# Reshaping a nanobody against a bacterial EthD domain protein

The surface this nanobody covered, on a bacterial EthD domain-containing protein, was mostly helical, with a few strand residues alongside. It mixed small nonpolar patches with acidic and basic side chains.

Target sequence: MIKRVSFLRRKEGMDREAFLAHWTGPHAAIVRQLPGLRGLRFGRVQSWTPEEAAWDGVGEVWFDSIEAAHEAFATEPYLAMLIADRKLFIGEAQSCFVEEQTVVPPPDGR

Starting nanobody: QVQLVESGGGLVQAEGSLRLSCLVSGDVDDDYVLGWYRQAPGKQREFVARINNYDYPKYADSVRGRFTISKDNSKKTLYLQMGSLQPEDTAVYYCRLASGGGYWGQGTQVTVSS

Modelled complex:
Amino acid sequence: MIKRVSFLRRKEGMDREAFLAHWTGPHAAIVRQLPGLRGLRFGRVQSWTPEEAAWDGVGEVWFDSIEAAHEAFATEPYLAMLIADRKLFIGEAQSCFVEEQTVVPPPDGR
Amino acid sequence: QVQLVESGGGLVQAEGSLRLSCLVSGDVDDDYVLGWYRQAPGKQREFVARINNYDYPKYADSVRGRFTISKDNSKKTLYLQMGSLQPEDTAVYYCRLASGGGYWGQGTQVTVSS
Repeated sequence: MIKRVSFLRRKEGMDREAFLAHWTGPHAAIVRQLPGLRGLRFGRVQSWTPEEAAWDGVGEVWFDSIEAAHEAFATEPYLAMLIADRKLFIGEAQSCFVEEQTVVPPPDGR
Repeated sequence: QVQLVESGGGLVQAEGSLRLSCLVSGDVDDDYVLGWYRQAPGKQREFVARINNYDYPKYADSVRGRFTISKDNSKKTLYLQMGSLQPEDTAVYYCRLASGGGYWGQGTQVTVSS
């Protein structure tokens, strides 16, 4: 299982609640259609240190493998749809792929 | 506002080598896929190779092991190193960028003589 982690900052001048609404609504609807998607989670950033480097959100998407992930993001029209939509609300983004190892399972159901 | 300009095509003998270049100009999104496609006369355009912003490549089975895709971010240039060329590789080779829309270059002719 491989996870793509994305750090997102809203467009300059954009209301934060408008950013979060678009991200979890219209944008999520596109992400849900990615081929090979196994999981999707949005984290609303509550605090950041140092403050000047703050991001607005952290997105997480899961795939079976690094190959599956790169195929999903290389598949048109999904890549074109995602890029076009992010231009509506994202000012900056940084992403990486991680292989997770669970040491302590997360809380039940949450 | 993105432009793609291919170069490096030409005439080469079978078993020869060529390197294609594609200069990418304009604003490109942080997430992208750059690739090479080719079209032989009377045939549909076909995938050759692609590489994404993580430098993760993929190749068509027909070119795997003979062609190498790479990029130089500082020069904004995509490359295709073609080795062990065969007459069946004769085609117009196109550069493509997938970044919020599909962009194509004008193509460069590769002709492999026997």

All structures and binding effects described here were computed, and none was measured. Residues are numbered sequentially along each chain, without an antibody numbering scheme.

In the starting model, the nanobody's CDR1 loop faced the target's Arg4, Arg86 and nearby nonpolar residues. CDR2 lay along the target helix bearing Glu67, His70 and Glu71, while CDR3 met the target's Glu76. Each variant was built on the baseline, the best design up to that point, and compared with it. All replacements were in the nanobody.

## 1. Asn52→Ser

The calculation strongly disfavored Asn52→Ser in CDR2. Asn52 had formed a hydrogen bond with the target's His70, and with serine no reliable binding arrangement emerged. Serine can also form hydrogen bonds, but it may have been too short to make this one.

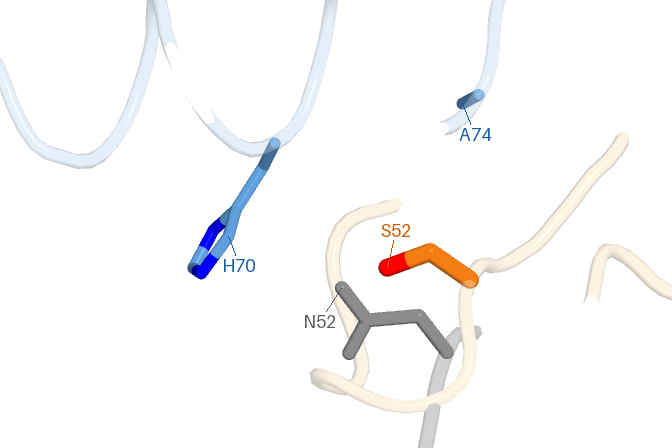
Asn52→Ser near the target's His70 and Ala74, with the old side chain in gray, the new one in orange and target residues in blue. Only one of the repeated predictions is pictured each time, with dashes for its possible hydrogen bonds; the text goes by what most predictions agree on, which may be fewer bonds.

## 2. Tyr54→Glu and Tyr56→Trp

Together, Tyr54→Glu and Tyr56→Trp in CDR2 were disfavored. Tyr54 had rested against the target's His70 and Phe97. Glutamate kept the first contact, lost the second and formed a salt bridge with the target's Arg4, while the nanobody's Asp31 lost its own bridge to that arginine.

Trp56 preserved tyrosine's packing on the target's Glu67 and His70, added Ile66, and shifted its hydrogen bond from Glu67 to His70. This variant could not separate the two effects.

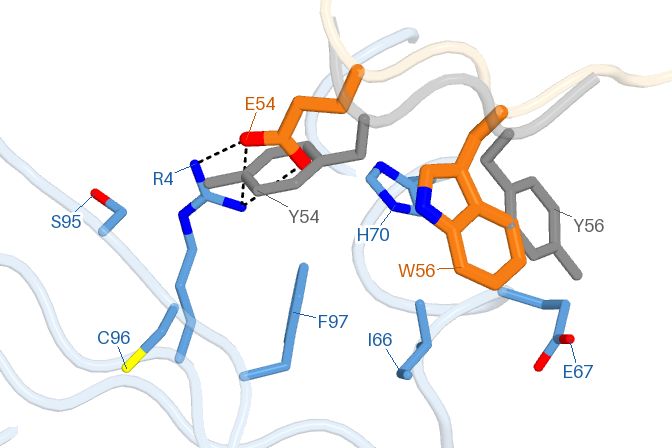
Tyr54→Glu and Tyr56→Trp beside the target's Arg4, Ile66, Glu67, His70 and Phe97.

## 3. Tyr54→Glu and Tyr56→Gly

Pairing Tyr54→Glu with Tyr56→Gly was heavily disfavored, and the complex could not be modelled with confidence. Both aromatic rings that had leaned on the target's His70 were gone. Since Glu54 had allowed a defined complex alongside tryptophan, the further decline suggested that position 56 needed a substantial side chain.

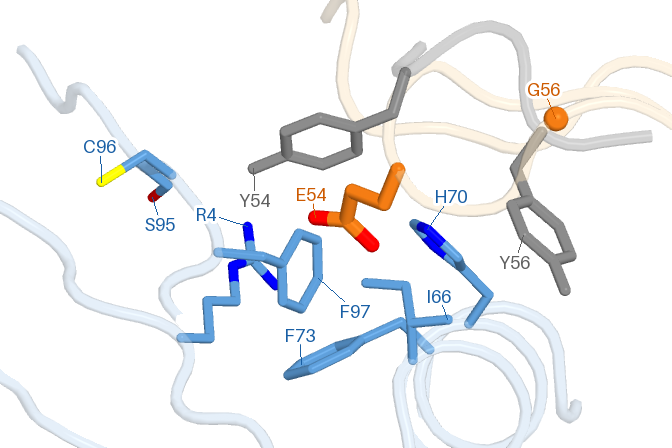
Tyr54→Glu and Tyr56→Gly overlaid on the baseline pose, near the target's Arg4, Ile66, His70 and Phe97.

## 4. Asp29→Leu and Asp31→Lys

In CDR1, Asp29→Leu with Asp31→Lys was disfavored by a wide margin. Both aspartates had formed salt bridges with the target's Arg86, and Asp31 had also reached Arg4. The variant had no dependable pose, plausibly because it removed two negative charges and brought a positive one toward those arginines.

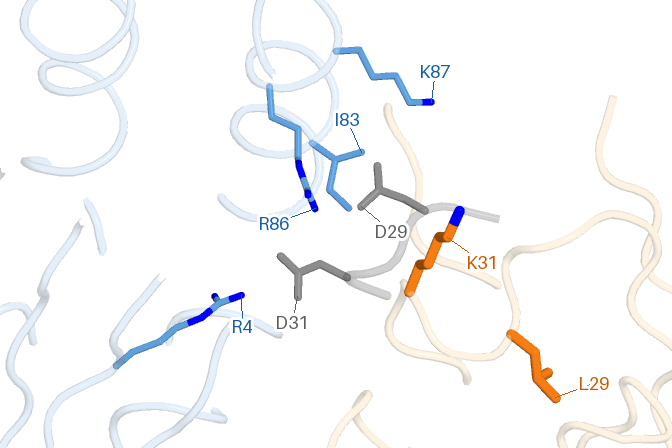
Asp29→Leu and Asp31→Lys overlaid on the baseline pose, facing the target's Arg4, Ile83, Arg86 and Lys87.

## 5. Asp31→Glu and Ala98→Arg

The calculation favored Asp31→Glu in CDR1 combined with Ala98→Arg in CDR3. The longer Glu31 kept the salt bridge to the target's Arg4 and packed against Ile83 and Arg86, though it no longer bridged to the latter.

Ala98 had simply rested on the target's Glu76. Arginine added a salt bridge to it, packing against Leu79 and a hydrogen bond to the backbone of Ala74. Meanwhile, the nanobody's Arg96 lost its bridge to Glu76, and its Arg50 stopped touching Ala74. The gain belonged to the pair, and both replacements entered the baseline.

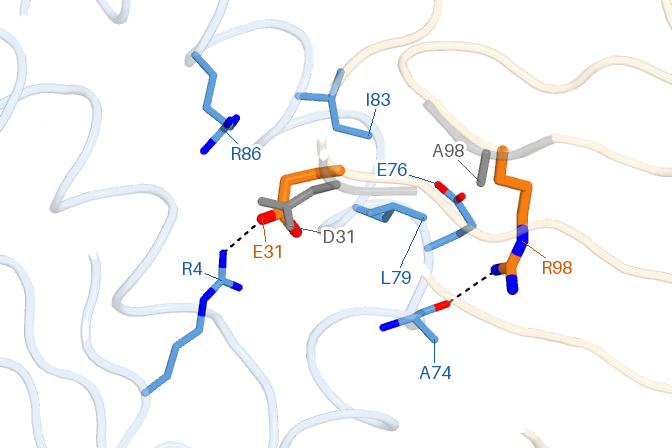
Asp31→Glu and Ala98→Arg with the target's Arg4, Ala74, Glu76, Leu79, Ile83 and Arg86.

## 6. Glu31→Lys and Arg98→Lys

Two lysines, Glu31→Lys and Arg98→Lys, were sharply disfavored and left the docking uncertain. Lys31 reversed the charge facing the target's Arg4, a likely source of repulsion. Lys98 kept the charge suited to the target's Glu76 but lacked arginine's broad hydrogen-bonding tip. Either could have contributed.

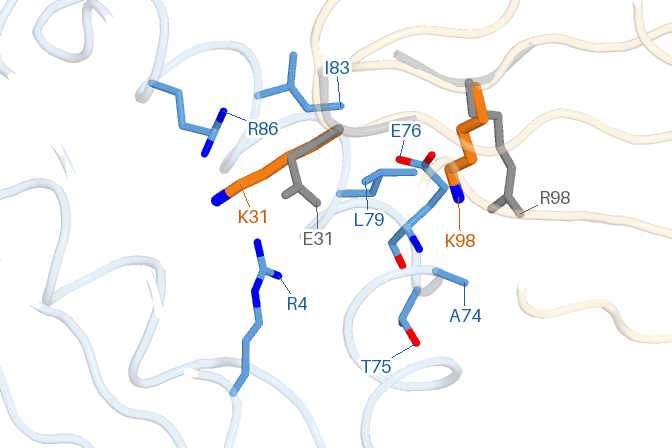
Glu31→Lys and Arg98→Lys overlaid on the baseline pose, near the target's Arg4, Ala74, Glu76 and Arg86.

## 7. Tyr54→Glu

On its own, Tyr54→Glu was disfavored by the calculation. In this baseline, tyrosine hydrogen-bonded to the target's Arg4 and packed against His70, Ser95 and Phe97. Glutamate retained the His70 contact and bridged to Arg4, but the nanobody's Glu31 lost its bridge there, as Asp31 had in variant 2. The design apparently gave up aromatic packing merely to swap one salt bridge for another.

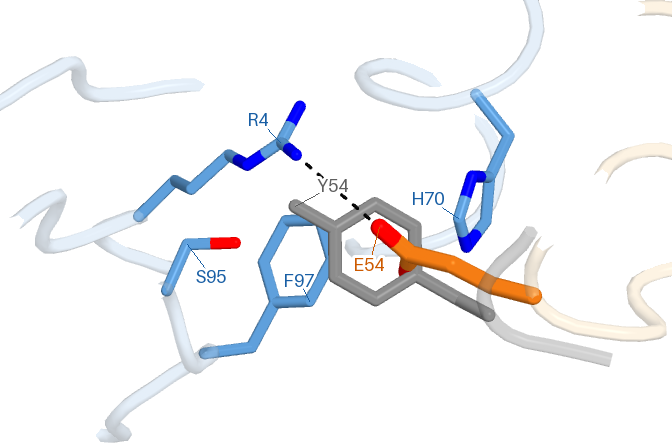
Tyr54→Glu among the target's Arg4, His70, Ser95 and Phe97.

## 8. Lys58→Tyr and Arg98→Met

Lys58→Tyr in CDR2 together with Arg98→Met was strongly disfavored. Lys58 had paired with the target's Glu71, and Arg98 with its Glu76. Neutral side chains could make neither salt bridge, which may explain why no convincing complex was found.

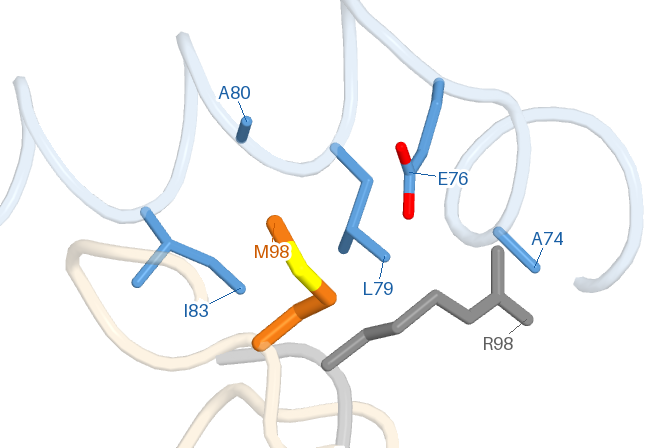
Arg98→Met near the target's Ala74, Glu76, Leu79, Ala80 and Ile83.

## 9. Tyr56→Asn and Arg98→Trp

The calculation weighed heavily against Tyr56→Asn with Arg98→Trp, and gave no trustworthy pose. Tyr56 had covered the target's Ile66, Glu67 and His70, a span probably too broad for asparagine. Tryptophan at 98 also removed the positive charge facing the target's Glu76, so the cause could not be assigned to one position.

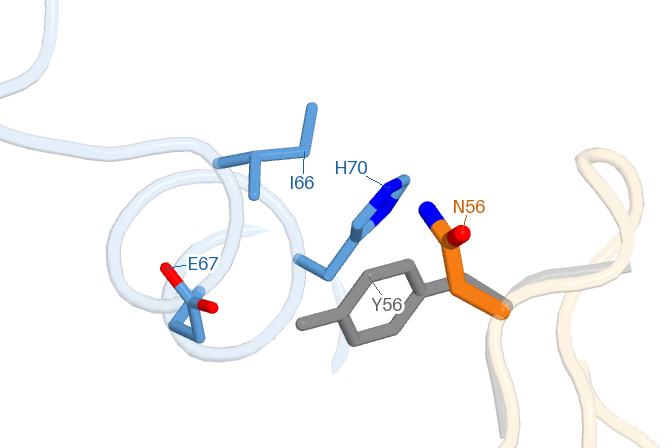
Tyr56→Asn overlaid on the baseline pose, beside the target's Ile66, Glu67 and His70.

## 10. Tyr54→Trp

Tyr54→Trp was favored by the calculation and became part of the baseline. Tryptophan gave up tyrosine's hydrogen bond to the target's Arg4, but kept the packing on His70, Ser95 and Phe97 and extended it to the target's Cys96. Taken with the glutamate result, this suggested that covering the patch between helix and strand mattered more than a polar link to Arg4.

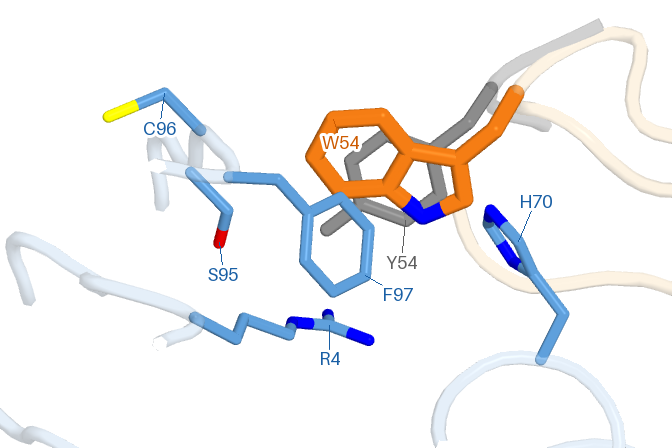
Tyr54→Trp with the target's Arg4, His70, Ser95, Cys96 and Phe97.

## 11. Arg50→Pro

Arg50→Pro in CDR2 was markedly disfavored, falling far below the baseline. Arginine had supplied a salt bridge to the target's Glu71, and the variant had no well-defined placement. Proline removes the charge and also constrains the backbone, so a distorted nanobody was as plausible a cause as the missing bridge.

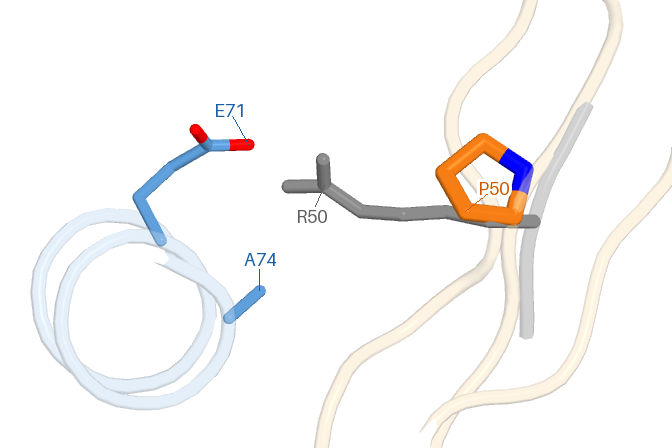
Arg50→Pro overlaid on the baseline pose, near the target's Glu71 and Ala74.

## 12. Gly100→Leu

The calculation favored Gly100→Leu in CDR3. Glycine had only grazed the target's Ala80 and Ile83, whereas leucine settled against Ile83, Ala84 and Lys87. The nanobody's Asp29 also gained a salt bridge to that lysine. Leucine seemed to fill unused space along the helix, and it was carried forward.

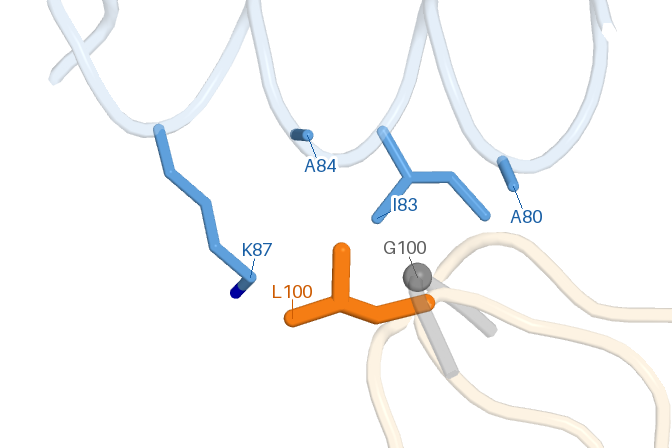
Gly100→Leu along the target's Ala80, Ile83, Ala84 and Lys87.

## 13. Arg98→Trp

Tested alone, Arg98→Trp was strongly disfavored, with no credible docking. Arginine had combined packing on the target's Glu76 and Leu79 with a salt bridge and a backbone hydrogen bond. A rigid, neutral ring system probably could not reproduce that combination.

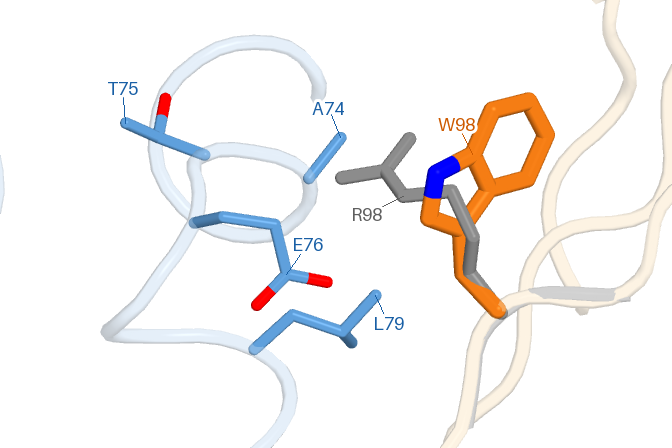
Arg98→Trp overlaid on the baseline pose, near the target's Ala74, Thr75, Glu76 and Leu79.

## 14. Arg98→Ala

Reverting with Arg98→Ala was disfavored. Alanine made only glancing contact with the target's Glu76 and Leu79, although the nanobody's Arg96 recovered its salt bridge to Glu76. That substitute evidently fell short, supporting a real contribution from Arg98 in the model. The milder loss than with tryptophan suggested that ill-fitting bulk cost more here than a gap.

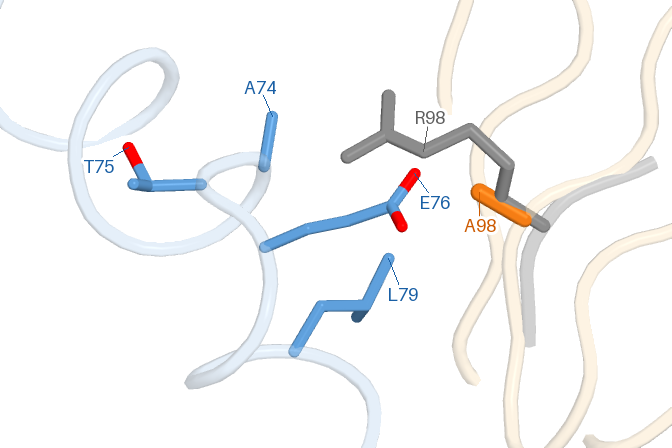
Arg98→Ala beside the target's Ala74, Thr75, Glu76 and Leu79.

## 15. Val33→Leu and Lys58→Arg

Val33→Leu in CDR1 with Lys58→Arg was heavily disfavored by the calculation. Val33 had nestled against the target's Ala74 and Leu79, and Lys58 had bridged to its Glu71. Both replacements preserved the chemistry while adding size, yet the pose became unreliable. Crowding was possible, but the contacts did not explain the result.

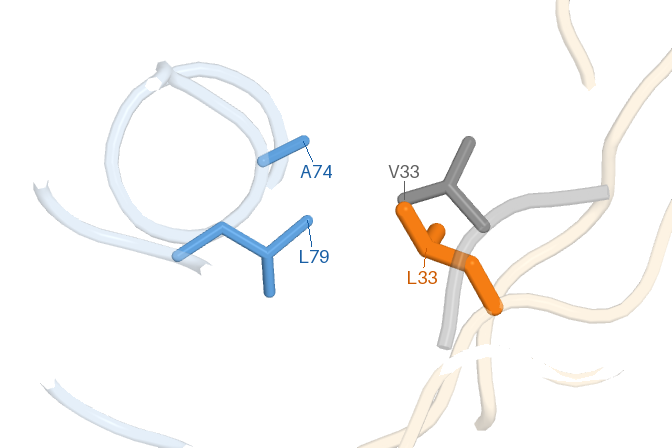
Val33→Leu next to the target's Ala74 and Leu79.

## 16. Leu100→Tyr

The calculation disfavored Leu100→Tyr. Tyrosine still lay against the target's Ala84 and Lys87 but lost leucine's contact with Ile83. A flat ring appeared to fit this stretch of helix less well than a branched aliphatic side chain.

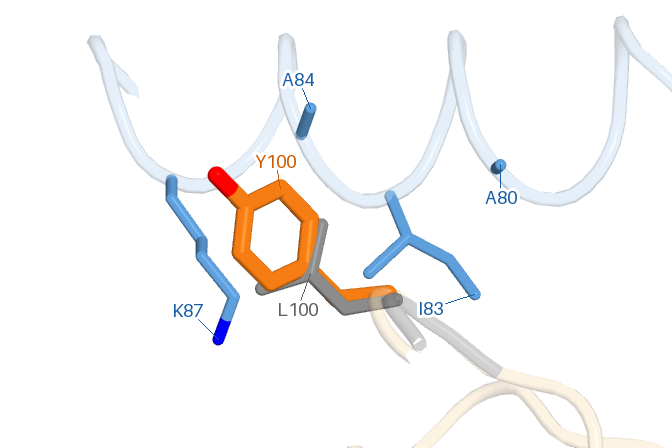
Leu100→Tyr against the target's Ala80, Ile83, Ala84 and Lys87.

## 17. Tyr56→Arg

Tyr56→Arg was disfavored by a large margin, and no secure pose was predicted. Tyrosine had packed on the target's Glu67 and His70. Although arginine might seem a natural partner for that glutamate, the result suggested that the ring's shape mattered more than complementary charge.

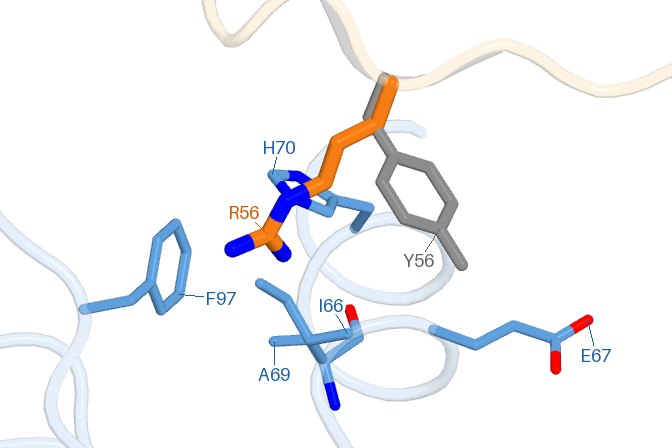
Tyr56→Arg overlaid on the baseline pose, near the target's Ile66, Glu67, His70 and Phe97.

## 18. Leu100→Ile

Leu100→Ile was neither favored nor disfavored to any clear degree. Isoleucine touched the same target residues, Ile83, Ala84 and Lys87, so the site seemed to accept either branching pattern. Leucine stayed in the baseline.

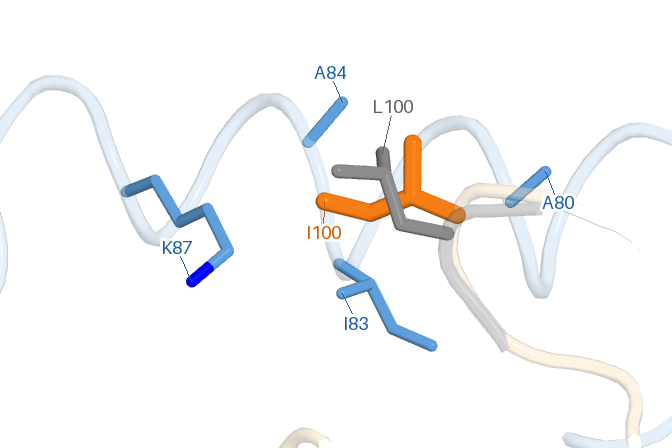
Leu100→Ile alongside the target's Ala80, Ile83, Ala84 and Lys87.

## 19. Lys58→Tyr

By itself, Lys58→Tyr was disfavored. Lysine had both packed against the target's Glu71 and formed a salt bridge with it, while tyrosine made no lasting contact with the target. The loss was smaller than in variant 8, hinting that Met98 had added to that decline, although the baselines differed.

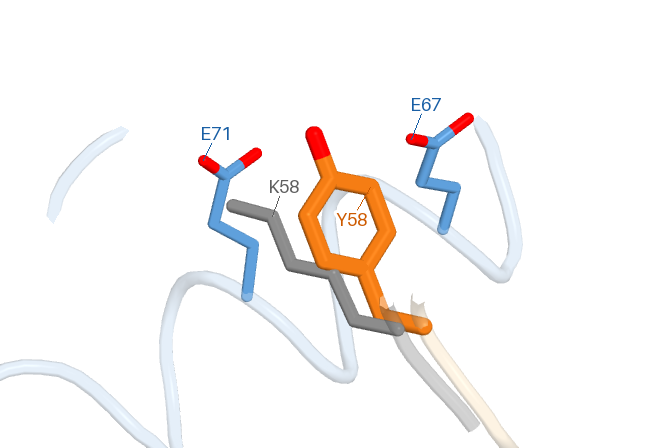
Lys58→Tyr near the target's Glu67 and Glu71.

## What this target wants from a binder

The best design was variant 12, carrying Asp31→Glu, Tyr54→Trp, Ala98→Arg and Gly100→Leu. The calculation strongly favored it over the starting nanobody and modelled its interface with confidence.

Final nanobody: QVQLVESGGGLVQAEGSLRLSCLVSGDVDDEYVLGWYRQAPGKQREFVARINNWDYPKYADSVRGRFTISKDNSKKTLYLQMGSLQPEDTAVYYCRLRSLGGYWGQGTQVTVSS

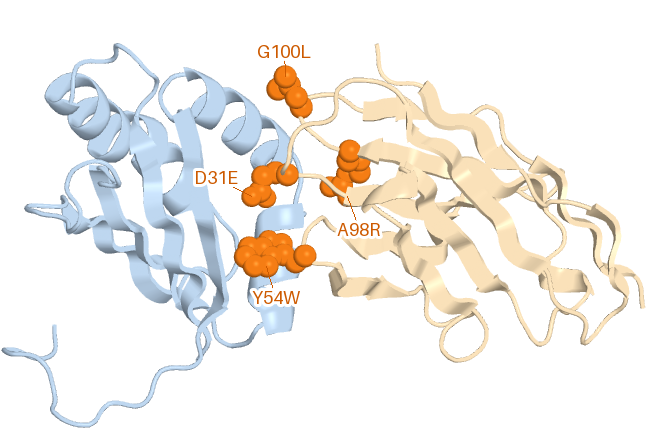
The final complex, with the target in pale blue, the nanobody in pale orange and side chains that differ from the start as orange spheres.

The predictions favored a binder that matched the target's charges. Its acidic Asp29 and Glu31 faced the target's Lys87 and Arg4, while its basic Arg50 and Lys58 shared the target's Glu71. Arginine at 98 paired with the target's Glu76 and also reached Ala74 and Leu79.

Around the target's His70, the preferred arrangement was asparagine at 52, tryptophan at 54 and tyrosine at 56. Leucine or isoleucine at 100 suited the target's Ile83, Ala84 and Lys87. Valine remained at 33 against the target's Ala74 and Leu79, although its role was never tested alone.

The predictions argued against shortening Asn52, trading the rings at 54 or 56 for charges, putting proline at 50 or alanine at 98, and placing aromatics at 58, 98 or 100. Lysine at 31 also looked worth avoiding, though it appeared only alongside other replacements.